# Nanobody mutations at the surface of a cyclic nucleotide-binding domain

The target is a cyclic nucleotide-binding domain-containing protein from Chryseobacterium.

Target sequence: METLIKSILQHVPLSPEEIAACKSFWTEKILEKGDFLLRNGEVCRYDSYIISGVVKAFCINEENGNEEILFLAIDHWWATDIASFSKQKPSIYNIQAVEKTKLLQISHQSFQKMLREKLIWFNRIYFFS

Starting nanobody, numbered sequentially along the chain: QVQLQESGGGLVQPGGSLRLSCAASGRTVSTDPVSWFRQAPGKEREFVAVANWPRGITFYADSVQGRFTVSRDDAKNTVYLQMNSLKPEDTAVYYCAIDVQDPGGINYYYWGQGTQVTVSS

Structure prediction before any mutation:
């Protein structure tokens, strides 16, 4: 939680009250090795931040059926298909835990509520997309 | 600025071995994931390997599994690709890359310039 809040504060100042409200929107998720956070064709419904662990992002090469690794995401990285999350459209790749991984997540619905109710957040998805 | 320089490519017979080097500056290879890709003439660039040493993680493409090994030398800020039992199908330009994520969660690579590997009799 503290690492996520520090990351947000680097982009936008928050009061103590805003920090407390921010924390309340995030829920913990544990992935065991081999668990899928996101499958190709699913809509990415969560914005996910890695507290500890490793996930792989990959697609299936249609010509040979092999996994094509796009990237690994490690501690303190985001594990979100940003295009799928922002547009609520099916993802074109997979995200799978390669070891036990602890995440903080916010649902798309909660994220939209946070923005519309004037909780003062830096919206990283619109700024960096 | 981040710079990557591959070396160690060349002409080798089938069944032979080569070791590629990727010397990095402007960013350490000890913490970020480091990848190898290759591109044969007329084909798309394809994944070869990725490693992240703090996590003890390596992945290899199926076509190279058991033949290729990624290693590093932290003192030289250099990554290696040991290629054994080389086949004509391994002929390509090989690229190293450092995997990064910006503060907004966008993933991208710092790319090297590439080194040619040719496997033929």
């Amino acid at each position: 939680m503290e690492t996520l809040i520090k990351s947000i504060l680097q982009h936008v100042p928050l009061s103590p009250e805003e920090i407390a409200a921010c924390k309340s929107f995030w829920t913990e998720k544990i992935l065991e090795k081999g668990d899928f956070l996101l499958r190709n064709g699913e809509v990415c419904r969560y914005d996910s931040y890695i507290i500890s662990g490793v996930v792989k992002a990959f697609c299936i090469n249609e010509e040979n059926g092999n996994e094509e690794i796009l990237f690994l995401a490690i501690d303190h990285w985001w594990a979100t298909d940003i295009a799928s999350f922002s547009k609520q459209k099916p993802s074109i790749y997979n995200i799978q835990a390669v070891e036990k991984t602890k995440l903080l997540q916010i649902s798309h619905q909660s994220f939209q509520k946070m923005l519309r109710e004037k909780l003062i957040w830096f919206n990283r998805i619109y700024f960096f997309s | 600025q981040v710079q990557l320089q591959e070396s160690g490519g060349g002409l080798v017979q089938p069944g032979g071995s080569l070791r590629l080097s990727c010397a990095a500056s402007g960013r350490t290879v000890s913490t970020d994931p480091v990848s190898w890709f290759r591109q044969a003439p007329g084909k798309e660039r394809e994944f070869v390997a990725v490693a992240n040493w703090p996590r003890g993680i390596t992945f290899y493409a199926d076509s190279v599994q058991g033949r290729f090994t990624v290693s590093r030398d932290d003192a030289k800020n250099t990554v290696y690709l040991q290629m054994n039992s080389l086949k004509p199908e391994d002929t390509a330009v090989y690229y190293c890359a450092i995997d990064v994520q910006d503060p907004g969660g966008i993933n991208y690579y710092y790319w090297g310039q590439g080194t040619q590997v040719t496997v033929s009799s």

Every structure and every effect on binding described here is computed by a model, not measured.

## The CDR2 loop

What happens when the binder's arginine 55 is changed to lysine?

Result: The mutation is predicted to strengthen binding, and this mutant becomes the template, the design on which further mutations are made. Like the arginine, Lys55 rests against target Gly53 and Val54 and forms salt bridges with target Asp75 and Glu99, so a positive charge still faces this acidic patch. Nearby, binder Phe59 trades target Lys56 for Ile69. These contacts do not clearly explain lysine's advantage.

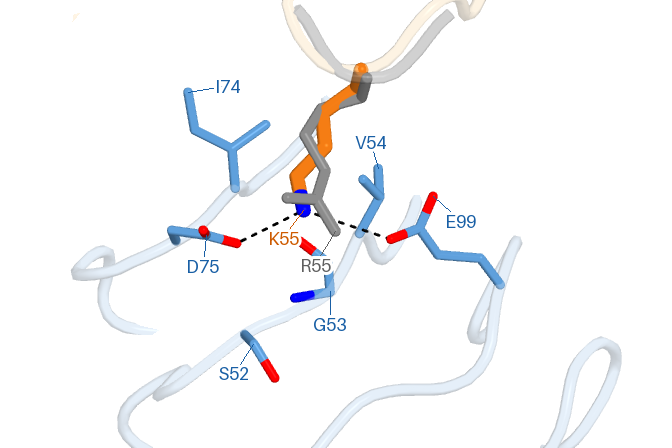
Arginine 55 to lysine beside target Val54, Asp75 and Glu99, with the old side chain gray, the new one orange and target residues blue. The close-ups each come from a single predicted structure, whose polar contacts are dashed; the discussion ignores those that don't recur across predictions.

## CDR3 and CDR1

How does the template respond to aspartate 99 to tyrosine, valine 100 to isoleucine and glutamine 101 to tryptophan?

Result: This mutant is far inferior by the score and is set aside. Binder Trp101 still lies against target Trp77 and Trp78, but lacks the glutamine's hydrogen bond to the Trp78 backbone. Binder Tyr99 adds contact with target Phe71, Ile100 makes no lasting contact, and the nanobody shifts, with its Asn107 leaving Phe71. The added bulk and the missing hydrogen bond may both contribute.

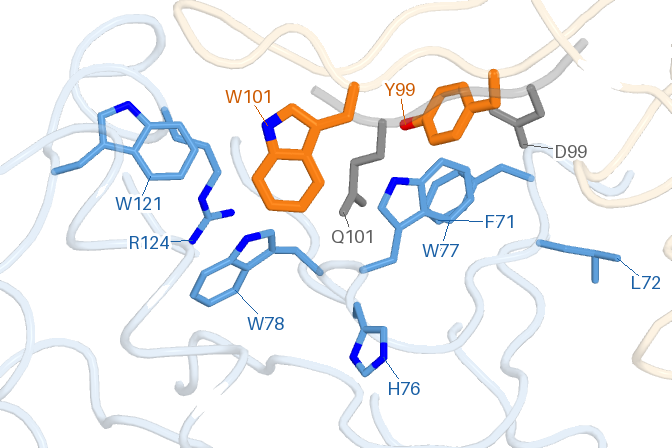
Glutamine 101 to tryptophan and aspartate 99 to tyrosine, near target Phe71, Trp77 and Trp78.

What about aspartate 32 to isoleucine with glutamine 101 to methionine?

Result: The pair is predicted to be very harmful, so the template stays. Binder Asp32 only grazes target Trp77 in the template, whereas Gln101 bonds to the target backbone at Trp78. Methionine cannot supply the amide for that bond, a plausible cause, but the mutant cannot be placed reliably enough to show new contacts.

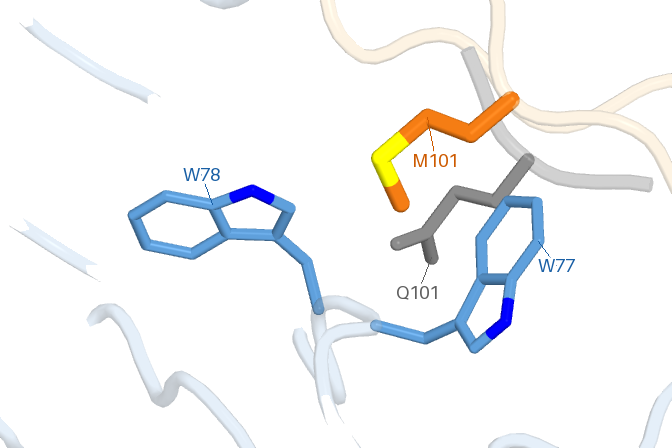
Glutamine 101 to methionine, with target Trp77 and Trp78.

What does glycine 105 to glutamate do on its own?

Result: It is predicted to weaken binding sharply and is not kept. Binder Gly105 sits just within reach of target Trp78 and Ile82, and with glutamate there the model finds no convincing complex. A charged side chain may be unwelcome beside these nonpolar residues, or the loop may need glycine's small size and backbone freedom.

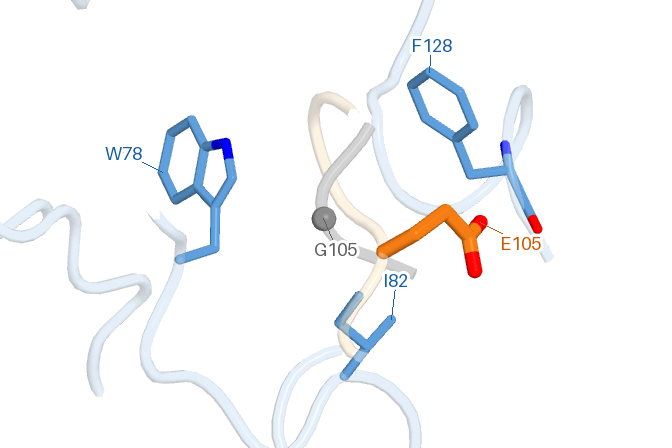
Glycine 105 to glutamate, near target Trp78, Ile82 and Phe128.

How do proline 33 to isoleucine, isoleucine 106 to arginine and tyrosine 108 to glutamine fare together?

Result: They are predicted to boost binding, and all three enter the template. Where binder Pro33 touches target Trp77, Ile33 spans Leu72, Ile74 and Trp77, a hydrophobic patch that should suit a branched aliphatic side chain. Binder Arg106 settles against target Ile82, which the isoleucine only brushes, and reaches Ser129. Binder position 108 makes no regular contact before or after. The gain cannot be assigned to any one mutation.

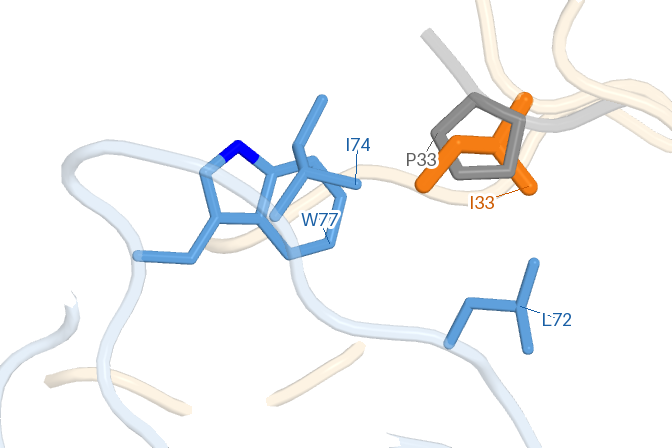
Proline 33 to isoleucine, with target Leu72, Ile74 and Trp77.

What follows from glycine 105 to methionine, asparagine 107 to methionine and tyrosine 109 to isoleucine?

Result: Binding is predicted to diminish greatly, and the template is unchanged. Binder position 107 loses target Phe71, and position 109 loses its hydrogen bond to the backbone of target Leu70, while Met105 merely skims target Trp78. The backbone hydrogen bond from binder Gly104 to target Arg124 also disappears, suggesting that the disturbance spreads along the loop.

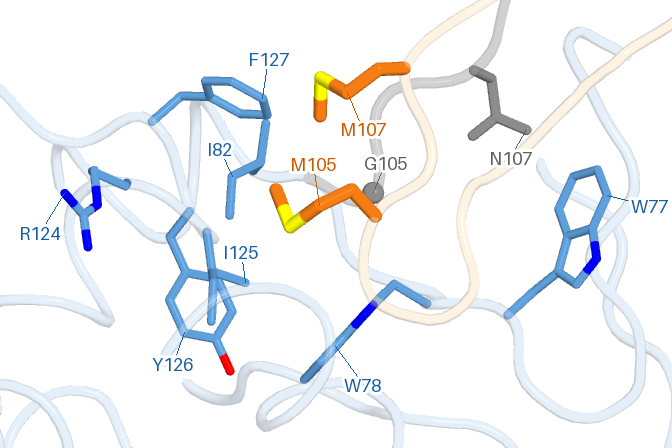
Glycine 105 to methionine and asparagine 107 to methionine, near target Trp77, Trp78, Ile82 and Arg124.

## Position 55 with other CDR2 and CDR3 sites

What is the effect of lysine 55 to proline, aspartate 99 to glutamate and asparagine 107 to glutamine?

Result: By the score, this mutant is far inferior, and it is dropped. Binder Glu99 and Gln107 each touch target Phe71 and Trp77 and bond to the Leu72 backbone, extending the contacts of the shorter originals. However, Pro55 gives up the salt bridges to target Asp75 and Glu99, and binder Phe47 loses its backbone hydrogen bond to target Glu68. The losses appear to outweigh the gains.

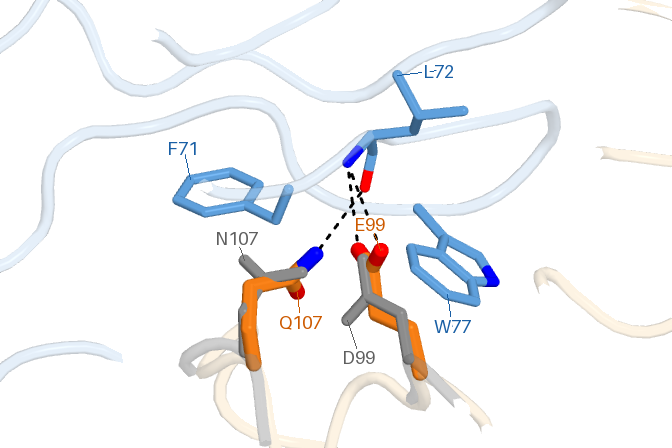
Aspartate 99 to glutamate and asparagine 107 to glutamine, with target Phe71, Leu72 and Trp77.

How does a mutant with lysine 55 to tryptophan, glutamine 101 to leucine and asparagine 107 to methionine compare?

Result: The combination is predicted to be severely harmful and is discarded. No dependable arrangement of the complex emerges. The new side chains can form neither the salt bridges of binder Lys55 nor the amide hydrogen bond of Gln101, so two polar anchors are probably lost at once.

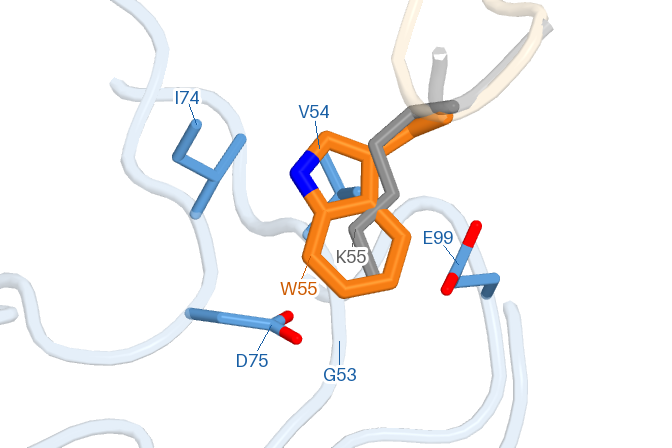
Lysine 55 to tryptophan, overlaid on the template's pose beside target Val54, Asp75 and Glu99.

What comes of lysine 55 to leucine with phenylalanine 59 to isoleucine?

Result: These mutations are predicted to weaken binding greatly, and neither is kept. In the template, Lys55 pairs with the target's acidic patch and Phe59 covers target Ile69, Leu72 and Val98. The mutant's placement is uncertain, but leucine has no charge and isoleucine may cover less surface than the ring.

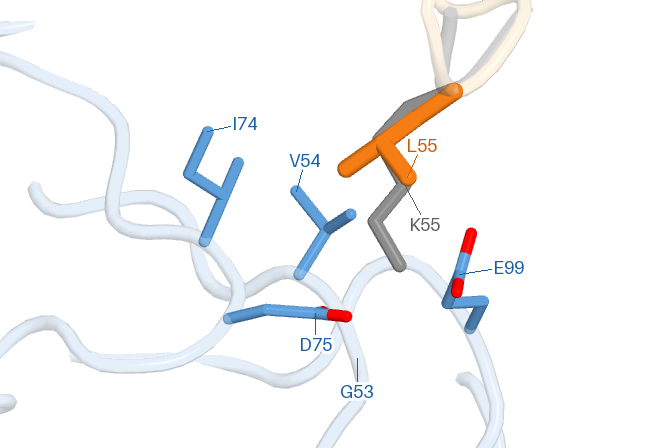
Lysine 55 to leucine, overlaid on the template's pose near target Ile74, Asp75 and Glu99.

And lysine 55 to glycine with phenylalanine 59 to asparagine?

Result: Predicted binding diminishes steeply, leaving the template as it is. Again there is no trustworthy complex to inspect. Glycine removes the binder's charge, and asparagine offers a polar amide to a hydrophobic part of the target. Either could account for the loss.

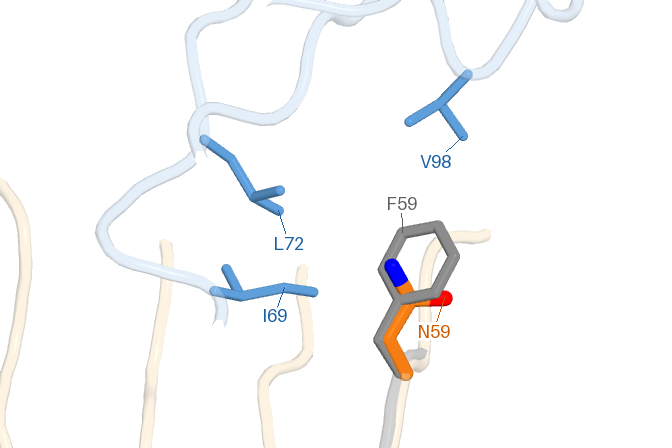
Phenylalanine 59 to asparagine, overlaid on the template's pose with target Ile69, Leu72 and Val98.

## CDR3 and position 52

What happens with glutamine 101 to phenylalanine and glycine 104 to valine?

Result: The mutant is far inferior by the score and is not carried forward. Binder Phe101 keeps contact with target Trp77 and Trp78 but cannot make glutamine's hydrogen bond, and Val104 loses the backbone bond to target Arg124. Contact with the tryptophans seems insufficient without these polar links.

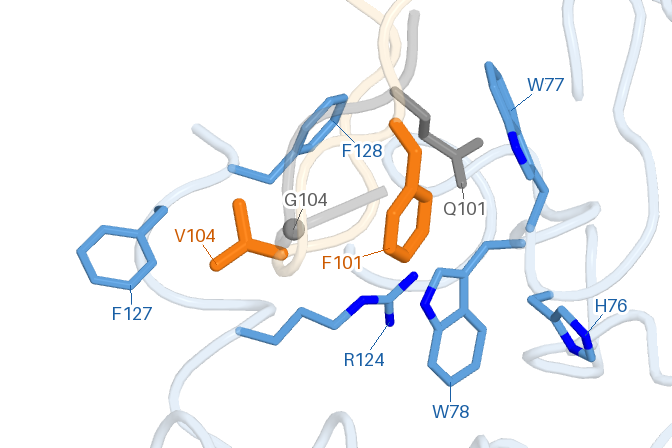
Glutamine 101 to phenylalanine and glycine 104 to valine, near target Trp77, Trp78 and Arg124.

What happens with asparagine 52 to leucine and aspartate 99 to leucine?

Result: The pair is predicted to be helpful and joins the template. Binder Leu99 gives up aspartate's hydrogen bond to the target Leu72 backbone but lies against Phe71 as well as Trp77. Binder Leu52 lightly touches target Val54, Leu72 and Ile74, where asparagine has no consistent contact. Elsewhere, binder Ile57 meets target Val98, and Arg106 gains target Phe127 and a hydrogen bond to the Asn123 backbone. Leucine may suit these nonpolar surroundings better, though neither mutation is tested alone.

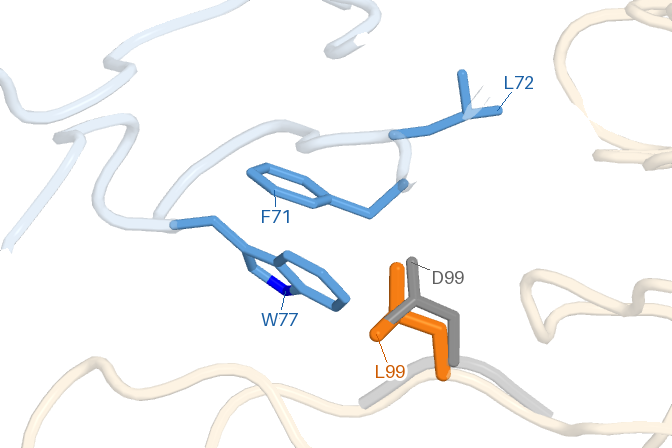
Aspartate 99 to leucine, with target Phe71, Leu72 and Trp77.

How does glutamine 101 to isoleucine fare by itself?

Result: This single mutation is predicted to weaken binding drastically, so glutamine stays. Binder Ile101 retains target Trp77 but loses both the packing and the hydrogen bond at Trp78. Binder Gly104 and Arg106 also lose their bonds to target Arg124 and Asn123, respectively, although Arg106 finds a salt bridge with target Asp47. The glutamine probably helps position the rest of the loop.

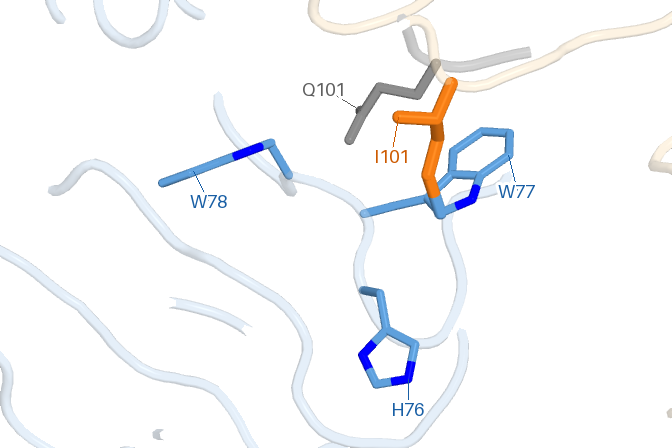
Glutamine 101 to isoleucine, beside target His76, Trp77 and Trp78.

What does arginine 106 to glycine do?

Result: It is predicted to be harmful, and the template keeps arginine. Binder Arg106 leans on target Ile82 and Phe127 and bonds to the backbone of Asn123 and Ile125, whereas glycine retains only a faint touch on Ile82. Arginine's long stem and hydrogen-bonding tip both seem useful here.

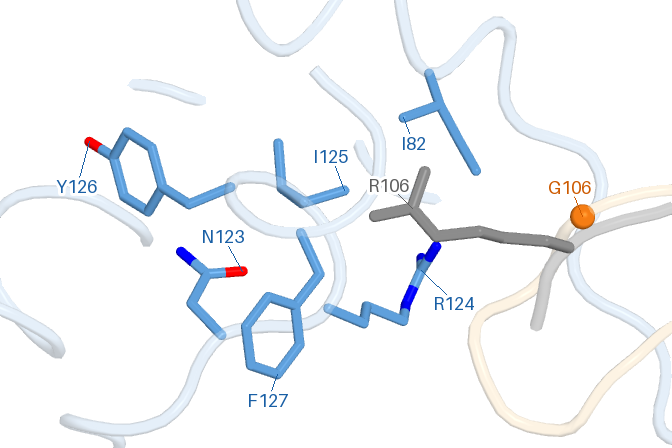
Arginine 106 to glycine, with target Ile82, Asn123, Ile125 and Phe127.

What is the effect of leucine 99 to tyrosine with proline 103 to glutamine?

Result: The mutant is inferior by the score, and the template stands. Binder Tyr99 meets target Phe71 and Trp77 as leucine does, and Gln103 gains a backbone hydrogen bond to target His11, which proline only grazes. Yet binder Ile33 loses target Ile74, Gly104 loses target Arg124, and Arg106 loses target Ile82. The larger ring or the loss of proline's rigidity may unsettle the loops.

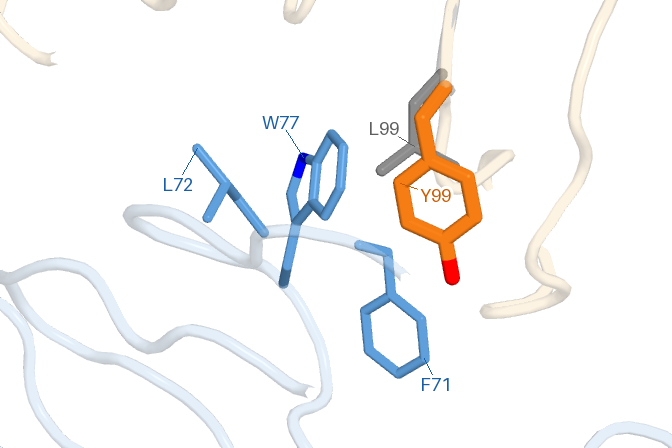
Leucine 99 to tyrosine, beside target Phe71, Leu72 and Trp77.

## The whole interface

The best design carries proline 33 to isoleucine, asparagine 52 to leucine, arginine 55 to lysine, aspartate 99 to leucine, isoleucine 106 to arginine and tyrosine 108 to glutamine. It is far superior to the starting nanobody by the score, and its interface is predicted with confidence.

Final sequence: QVQLQESGGGLVQPGGSLRLSCAASGRTVSTDIVSWFRQAPGKEREFVAVALWPKGITFYADSVQGRFTVSRDDAKNTVYLQMNSLKPEDTAVYYCAILVQDPGGRNQYYWGQGTQVTVSS

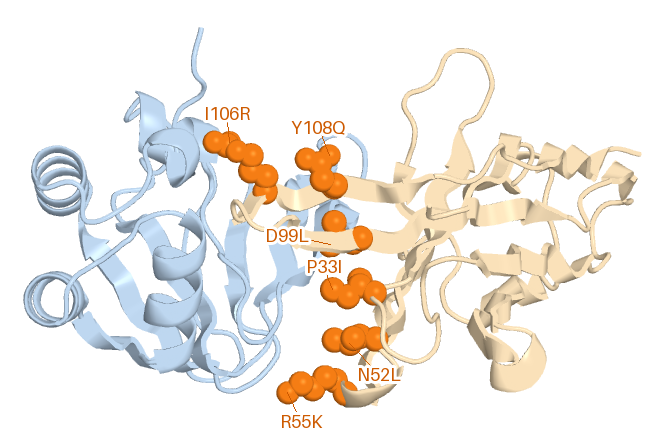
The final complex, with the target pale blue, the binder pale orange and side chains that differ from the start as orange spheres.

The predictions favor a binder that covers the target's hydrophobic surface around Phe71, Leu72 and Trp77, using aliphatic side chains at binder positions 33 and 99 and an aromatic ring at 59. Around that surface they favor specific polar links: Gln101 to the backbone of target Trp78, Lys55 to the acidic patch at target Glu99, and Arg106 to the backbone of target Asn123 and Ile125. They also favor keeping binder Gly104 and Gly105, along with Tyr109 and its bond to target Leu70. Single mutations support the choices at 55, 101, 105 and 106, while the others rest on combined changes.

The predictions disfavor hydrophobic replacements for binder Gln101, large side chains at 105 and removal of the side chain at 106. Mutants that lose the positive charge at 55 or place tyrosine at 99 also fare poorly, though always in company with other mutations. On this target, a new contact is seldom predicted to pay if it costs the hydrogen bonds that hold CDR3 in place.